# Reading mutations in a minibinder against a tRNA methyltransferase

The surface to be covered on this target, a putative tRNA (cytidine(34)-2'-O)-methyltransferase, consists mostly of loops, with a few stretches of helix and a little strand. It mixes nonpolar side chains with polar and charged ones. The binder is a helical miniprotein of 81 residues.

Target sequence: MNIVLFNPEIPQNTGNIARTCAATGATLHLIEPLGFSLSDKYLKRAGLDYWNLMTYHTYPDFGEFLRQHPDARMYFASTKAPRGYHEATYQDGDFLIFGCETRGLPENLLEQVYDRCIRIPMRPEARSLNLSNSVAIVLYEALRQTDFPGLSSQGHLTGRDEEPAPWLDYV

Starting binder: MSELERIYERIAKEIGLYEAPKVASVVKASMDISEDVEEAVESYEHQIKALEKFYEWTGDEEVKRYVELVKEFLKLLKGEL

A model of the two together, with the target as the first chain:
């Protein structure tokens, strides 16, 4: 799966998204200009500890992204979309495109691709979700539909707790 | 409270930044992770460039108001150098 951030503005949100990408094997794509610097010191303060462990790409504009990915299957996340994110059928290698925190995606772009636009269902009075939450929700629906490729669905107990908590006597 | 946090609060109050809460969140995020005023200034210059390009693509007058609000913040912040 591919996550595309269009002009991201809040470095902490991009940091959370990068961690999600690292955990899932998704590739992160950043469309410049960014509202923050990619310097190592700045990224660490924004919580981007996984930056050196993940694959990411930057692009000077959306046109260059499109030129590099001419055959990409794309879905565009927007609260203005005509259907829910769960109504789309996702495939491995799909591109999930998200707008910036203050403005989302440009409407003149959305008009051209409206049949590829998807939204997270919300109460009518709600405006939007945090960008990192929106990415995680849509990405994990796409992963669910593709049966979590390369991901572990099982953990195990470590035996690290040597004594039971006192409240366990009530069970 | 840090010196940067005090500077942010003073300027945000002066320019009415909290009347635009989405813009206030973006401005606050950059101050929270900046080491000093000079680094914060660089971050806001990046933000203004991004918003100006977004305005050019959309023609959205609300984005234009946001650009001007961030520019006002930056102008006052530079007075702290």
């Amino acid at each position: 799966m591919n996550i595309v951030l269009f002009n991201p503005e809040i470095p902490q949100n991009t940091g959370n998204i990068a961690r999600t990408c690292a955990a899932t094997g998704a590739t992160l794509h950043l469309i410049e200009p960014l509202g923050f610097s990619l310097s190592d010191k700045y990224l660490k303060r924004a919580g981007l500890d996984y930056w050196n462990l993940m694959t990411y790409h930057t692009y000077p504009d959306f046109g260059e992204f499109l030129r590099q990915h001419p055959d990409a299957r794309m879905y565009f996340a927007s609260t203005k979309a005509p259907r829910g994110y769960h109504e789309a059928t996702y495939q491995d290698g799909d591109f999930l495109i998200f707008g910036c925190e203050t403005r989302g995606l440009p409407e003149n772009l959305l008009e051209q691709v409206y049949d590829r636009c998807i939204r997270i269902p919300m109460r009518p009075e709600a405006r939007s979700l945090n960008l990192s939450n929106s990415v995680a929700i849509v990405l994990y629906e796409a992963l669910r539909q593709t049966d979590f490729p390369g991901l572990s669905s099982q953990g195990h107990l470590t035996g690290r707790d040597e004594e039971p908590a006192p409240w366990l006597d009530y069970v | 409270m840090s010196e940067l946090e005090r500077i942010y609060e003073r300027i945000a109050k002066e320019i009415g930044l909290y009347e635009a809460p989405k813009v206030a969140s973006v401005v606050k995020a950059s101050m929270d992770i900046s080491e000093d005023v000079e680094e914060a200034v660089e971050s806001y210059e990046h933000q203004i460039k991004a918003l100006e390009k977004f305005y050019e693509w959309t023609g959205d007058e609300e984005v234009k108001r946001y650009v001007e609000l961030v520019k006002e913040f930056l102008k006052l912040l530079k007075g702290e150098l």

Every structure and every effect on binding described here comes from computation, with no experiment behind it. Each design mutates the template, meaning the best binder so far, and is compared with it. The first template is the starting binder, which cannot be placed on the target with confidence.

## Design 1: A29L

What happens when alanine 29, in the binder's second helix, grows to leucine?

Prediction: A29L is predicted to be deleterious. Leucine adds nonpolar bulk that needs room, but neither version has a reliable pose, so crowding is only a possibility.

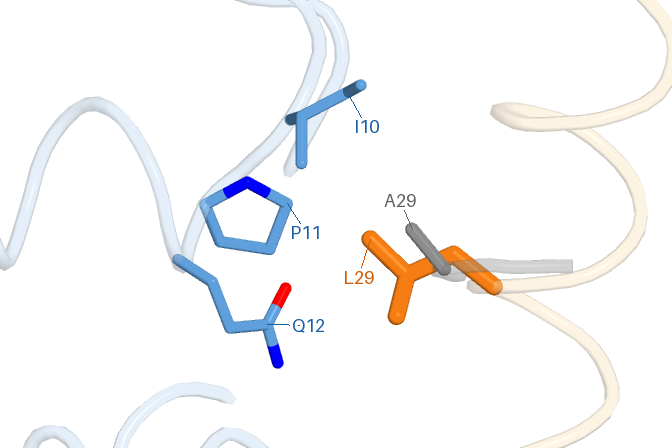
A29L is shown with target Ile10, Pro11 and Gln12, with the old side chain gray, the new one orange and target residues blue. These views use one predicted model apiece and draw its polar contacts as dashes; a bond that most other predictions lack is treated as absent in the text.

## Design 2: S43Q

Does a longer polar side chain matter at position 43, in the binder's third helix?

Prediction: S43Q is predicted to be neutral. The new glutamine rests against target Tyr42, where the serine had no dependable placement, but the contact brings no clear advantage and the template stays.

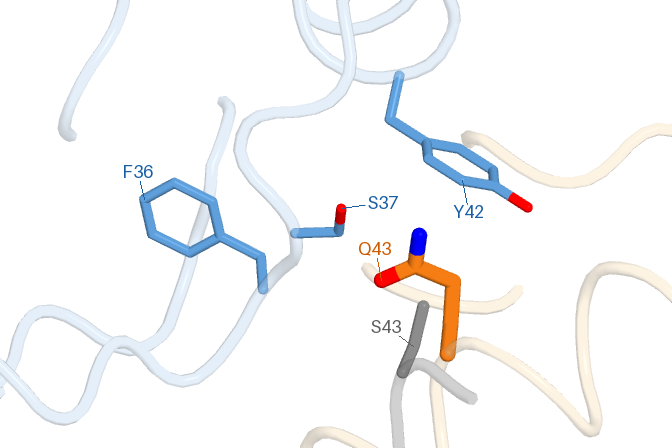
S43Q is shown with target Phe36, Ser37 and Tyr42.

## Design 3: A29Q and H46M

How does glutamine in helix 2 combine with methionine in helix 3?

Prediction: With A29Q and H46M, predicted affinity decreases. The pose remains uncertain, and the loss cannot be assigned to either mutation.

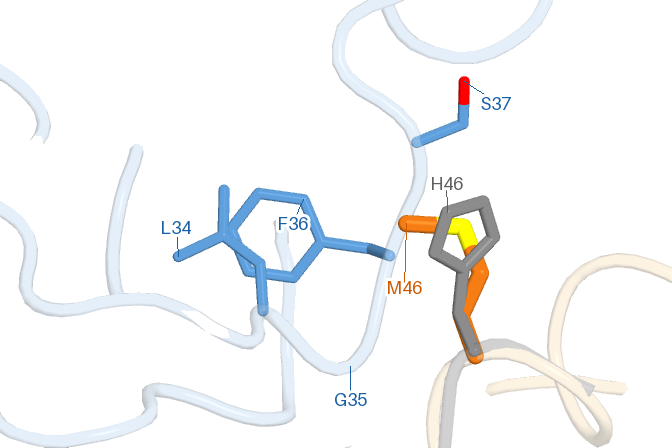
H46M is shown with target Leu34, Gly35, Phe36 and Ser37.

## Design 4: I33G

What if binder Ile33, in helix 2, loses its side chain?

Prediction: I33G gives a poorer predicted binder. Glycine removes nonpolar surface and tends to loosen helices. Either could matter, though there are no trustworthy contacts to consult.

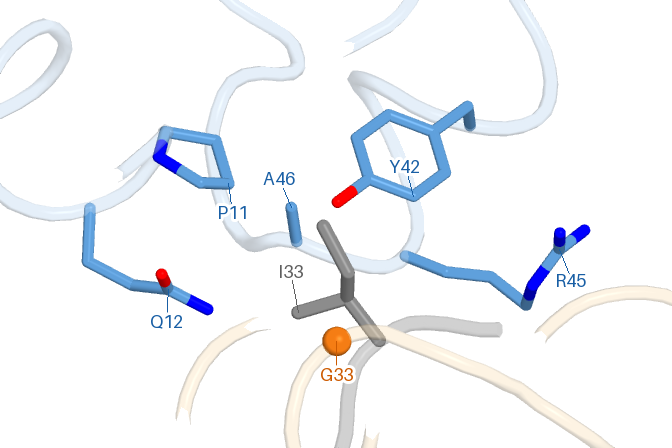
I33G is shown with target Pro11, Gln12, Tyr42, Arg45 and Ala46.

## Design 5: T58S

Does the methyl group of binder Thr58, in helix 3, make a difference?

Prediction: T58S leaves predicted affinity about the same. Serine keeps the hydroxyl, and this modest change leaves the binder's placement unresolved.

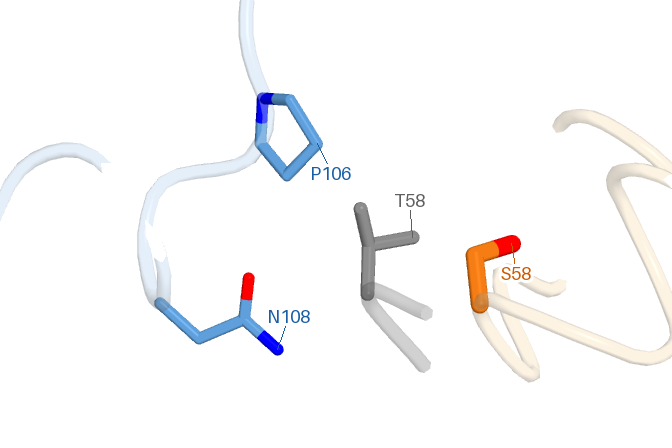
T58S is shown with target Pro106 and Asn108.

## Design 6: I33F

What does an aromatic ring do at binder position 33?

Prediction: I33F is predicted to be neutral. Phenylalanine offers a broader nonpolar face than isoleucine, yet no reliable pose emerges, and the mutation is not kept.

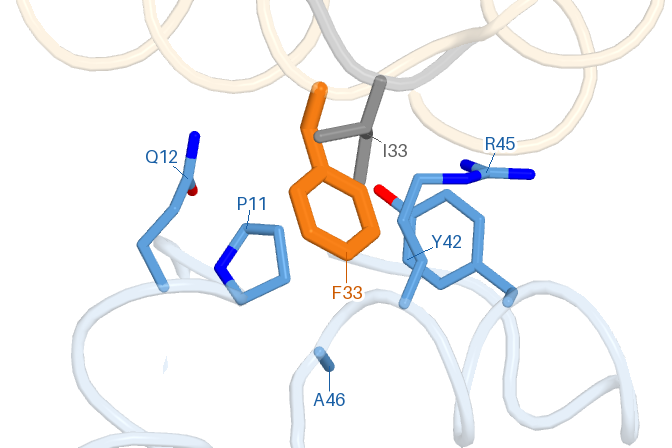
I33F is shown with target Pro11, Gln12, Tyr42, Arg45 and Ala46.

## Design 7: H46R and A50L

How does helix 3 respond to an arginine and a leucine one turn apart?

Prediction: Together, H46R and A50L are predicted to be deleterious. They add charge and bulk to one face of the helix, but no dependable contacts show which is responsible.

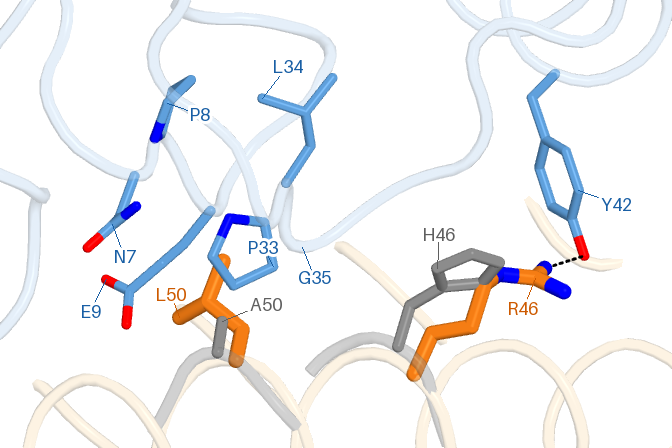
H46R and A50L are shown with target residues including Glu9, Pro33, Gly35 and Tyr42.

## Design 8: A50F and Y66N

What follows when helix 3 gains a ring and helix 4 gives one up?

Prediction: A50F with Y66N makes a poorer predicted binder, again without a settled pose. Both designs that enlarge binder Ala50 lose ground, which may mean space is tight there, although each carries a second mutation.

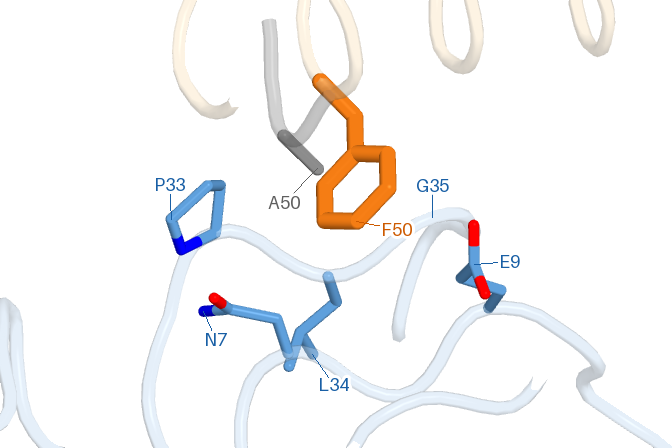
A50F is shown with target Asn7, Glu9, Pro33, Leu34 and Gly35.

## Design 9: K22S and V26A

What is the effect of shortening two side chains in helix 2?

Prediction: Predicted affinity decreases with K22S and V26A. A positive charge and some nonpolar surface disappear together, and the uncertain pose leaves the cause open.

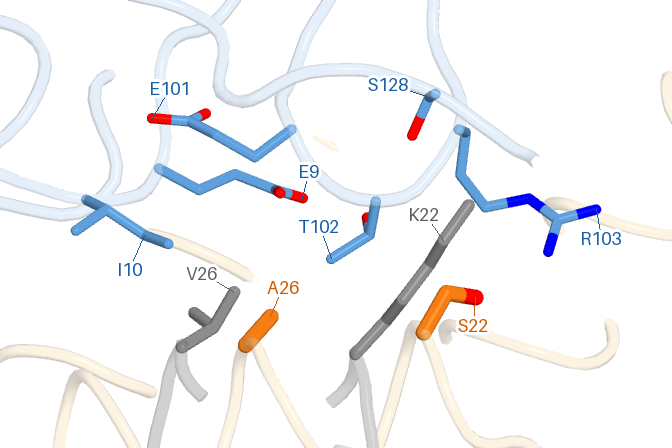
K22S and V26A are shown with target residues including Ile10, Glu101 and Thr102.

## Design 10: F54K

What if lysine replaces binder Phe54 in helix 3?

Prediction: F54K is predicted to be neutral, despite exchanging a ring for a flexible, charged chain. Since neither binder docks convincingly, this says little about the position's role in a well-formed interface.

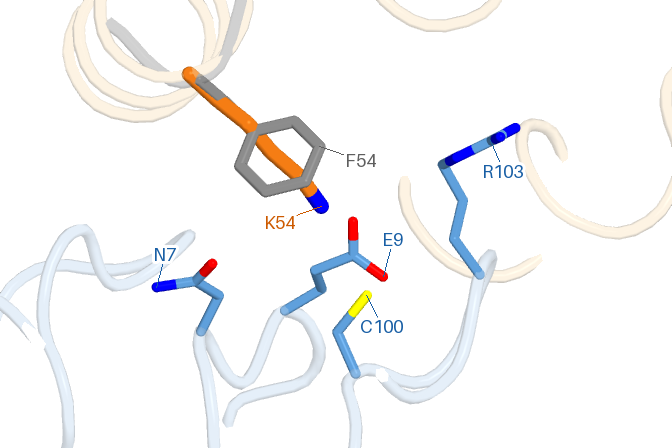
F54K is shown with target Asn7, Glu9, Cys100 and Arg103, with the old binder overlaid on the new pose.

## Design 11: D32Q and S34Q

How do two glutamines fare, one late in helix 2 and one in the following loop?

Prediction: The pair D32Q and S34Q is predicted to be deleterious. No reliable contacts explain this, and the starting binder remains the template.

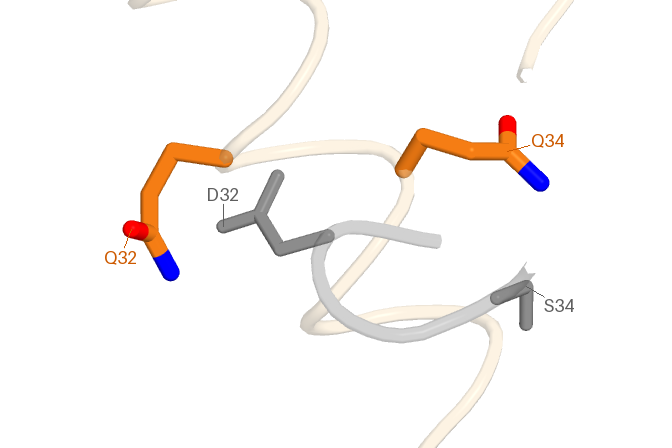
D32Q and S34Q are shown with the old binder overlaid on the new pose and no target residue near enough to draw.

## Design 12: I33F and Q47L

What happens when phenylalanine at binder position 33 is paired with leucine at 47, in helix 3?

Prediction: I33F with Q47L gives a far better predicted binder, which becomes the template. A defined pose now appears. Binder Phe33 nestles against target Pro11, Gln12, Tyr42, Arg45 and Ala46, with a backbone hydrogen bond to that arginine. Binder Leu47 lies against target Glu9 and Gly35.

I33F alone is neutral in design 6, so the gain depends on Q47L. Leucine may sit more easily than a polar amide against the target's loops, letting the ring settle into its own site. Q47L is never tested alone, so whether it needs Phe33 is unknown.

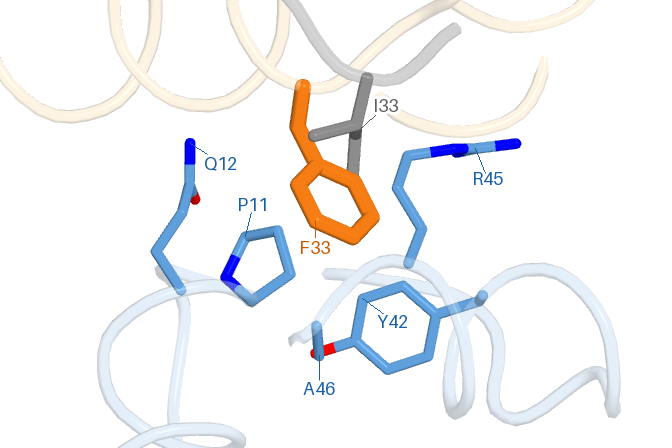
I33F is shown in this design with target Pro11, Gln12, Tyr42, Arg45 and Ala46.

## Design 13: E62Y

What does tyrosine do in place of binder Glu62, in helix 4?

Prediction: E62Y is predicted to be strongly deleterious and is dropped. The glutamate forms a salt bridge with target Arg103, whereas tyrosine only grazes it. Elsewhere, binder Glu35 loses its salt bridge to target Lys41, and binder Trp57 loses contact with target Leu109. Removing the charge pair probably costs binding directly and may also shift the binder.

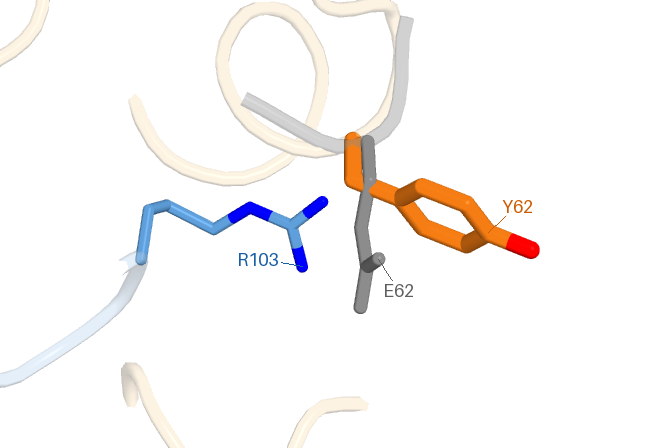
E62Y is shown with target Arg103.

## Design 14: S43Q

How does glutamine at binder position 43 behave alongside Phe33 and Leu47?

Prediction: Here S43Q is predicted to be beneficial, and it joins the template. Serine scarcely reaches target Gly35, while the longer glutamine leans on target Phe36 and hydrogen bonds to the backbone of Ser37.

Other contacts rearrange. Binder Glu39 now meets target Lys41, and binder Glu42 gains packing and a hydrogen bond with target Tyr42. The binder gives up the Glu35 salt bridge to target Lys41, His46 packing with target Gly35, and Trp57 packing with target Leu109. Since the same mutation is neutral in design 2, its extra reach seems useful only once the binder is seated.

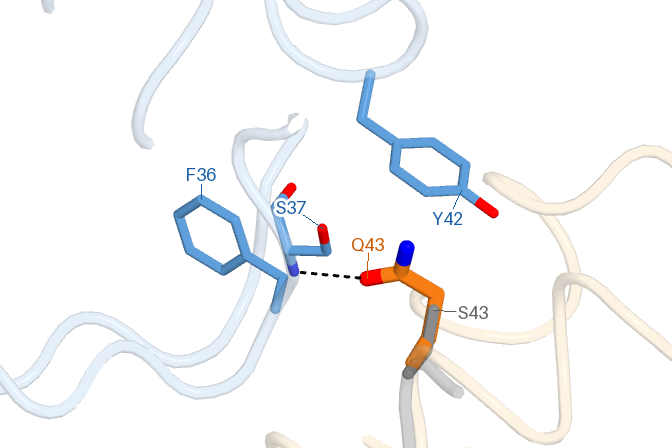
S43Q is shown in this design with target Phe36, Ser37 and Tyr42.

## Design 15: V23L and W57Y

What comes of a longer aliphatic side chain in helix 2 and a smaller aromatic one in helix 3?

Prediction: Predicted affinity increases with V23L and W57Y, and both are carried forward. Binder position 23 only brushes target Thr102, before and after. Binder Tyr57 keeps the backbone hydrogen bond to target Asn108 and adds packing against target Phe6. That aromatic contact is a plausible source of the gain, but neither mutation is tested separately.

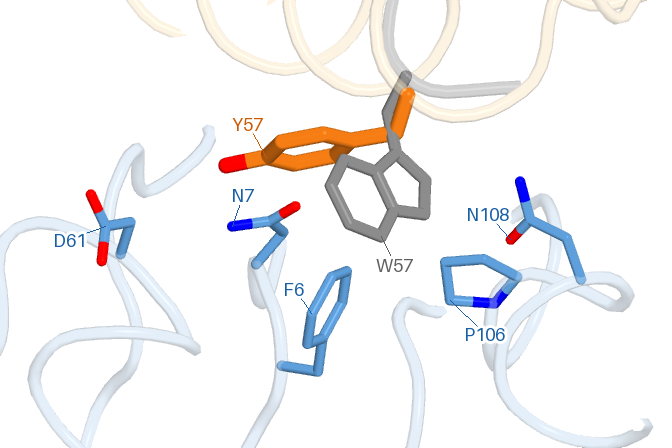
W57Y is shown with target Phe6, Asn7, Asp61, Pro106 and Asn108.

## Design 16: K22S

What if binder Lys22, in helix 2, becomes serine while Val26 stays?

Prediction: K22S leaves predicted affinity essentially unchanged, and the template keeps its lysine. Packing against target Thr102 dwindles to a slight touch, suggesting that this contact contributes little.

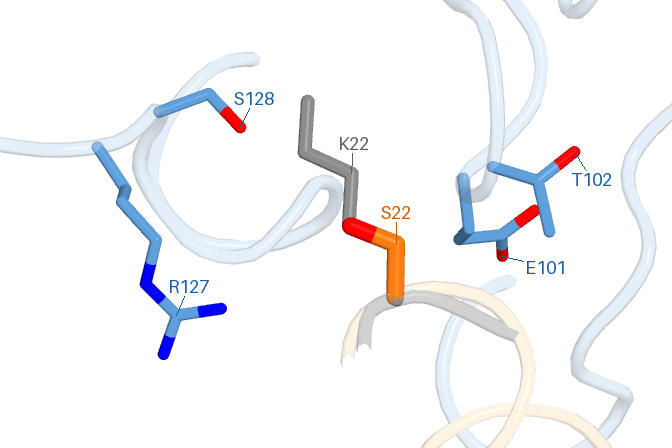
K22S is shown with target Glu101, Thr102, Arg127 and Ser128.

## The binder with V23L, I33F, S43Q, Q47L and W57Y

Design 15 ranks highest in the series. It is a far better predicted binder than the start, and its interface is modelled with confidence.

Final sequence: MSELERIYERIAKEIGLYEAPKLASVVKASMDFSEDVEEAVEQYEHLIKALEKFYEYTGDEEVKRYVELVKEFLKLLKGEL

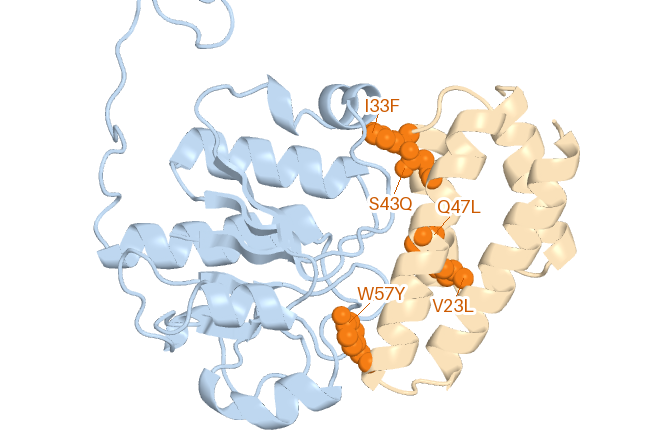
The whole final complex is shown with the target pale blue, the binder pale orange and side chains that differ from the start as orange spheres.

## What this target wants from a binder

The predictions favor a nonpolar pair on the binder: Phe33 against the target patch around Pro11, Tyr42 and Ala46, and Leu47 against target Glu9 and Gly35. With these present, they favor glutamine at 43, long enough to hydrogen bond to the target's loop backbone. Binder Tyr57, favored together with Leu23, meets target Phe6. In the final model, binder Phe54 also covers target Phe6 and Pro106, while binder Val26 and Ala29 cover target Ile10.

Acidic binder residues complement the target's basic ones. Binder Asp60 and Glu62 pair with target Arg103, binder Glu35 with target Arg45, and binder Glu39 with target Lys41 and Arg45.

The predictions argue most strongly against trading the binder's Glu62 for tyrosine. They also disfavor glycine at 33 and larger side chains at 29 and 50, although those results come from uncertain poses and, for position 50, only from paired mutations. Overall, they favor nonpolar anchors at 33 and 47, a long polar side chain at 43, an aromatic ring at 57, a negative charge at 62 and, more tentatively, small residues at 29 and 50.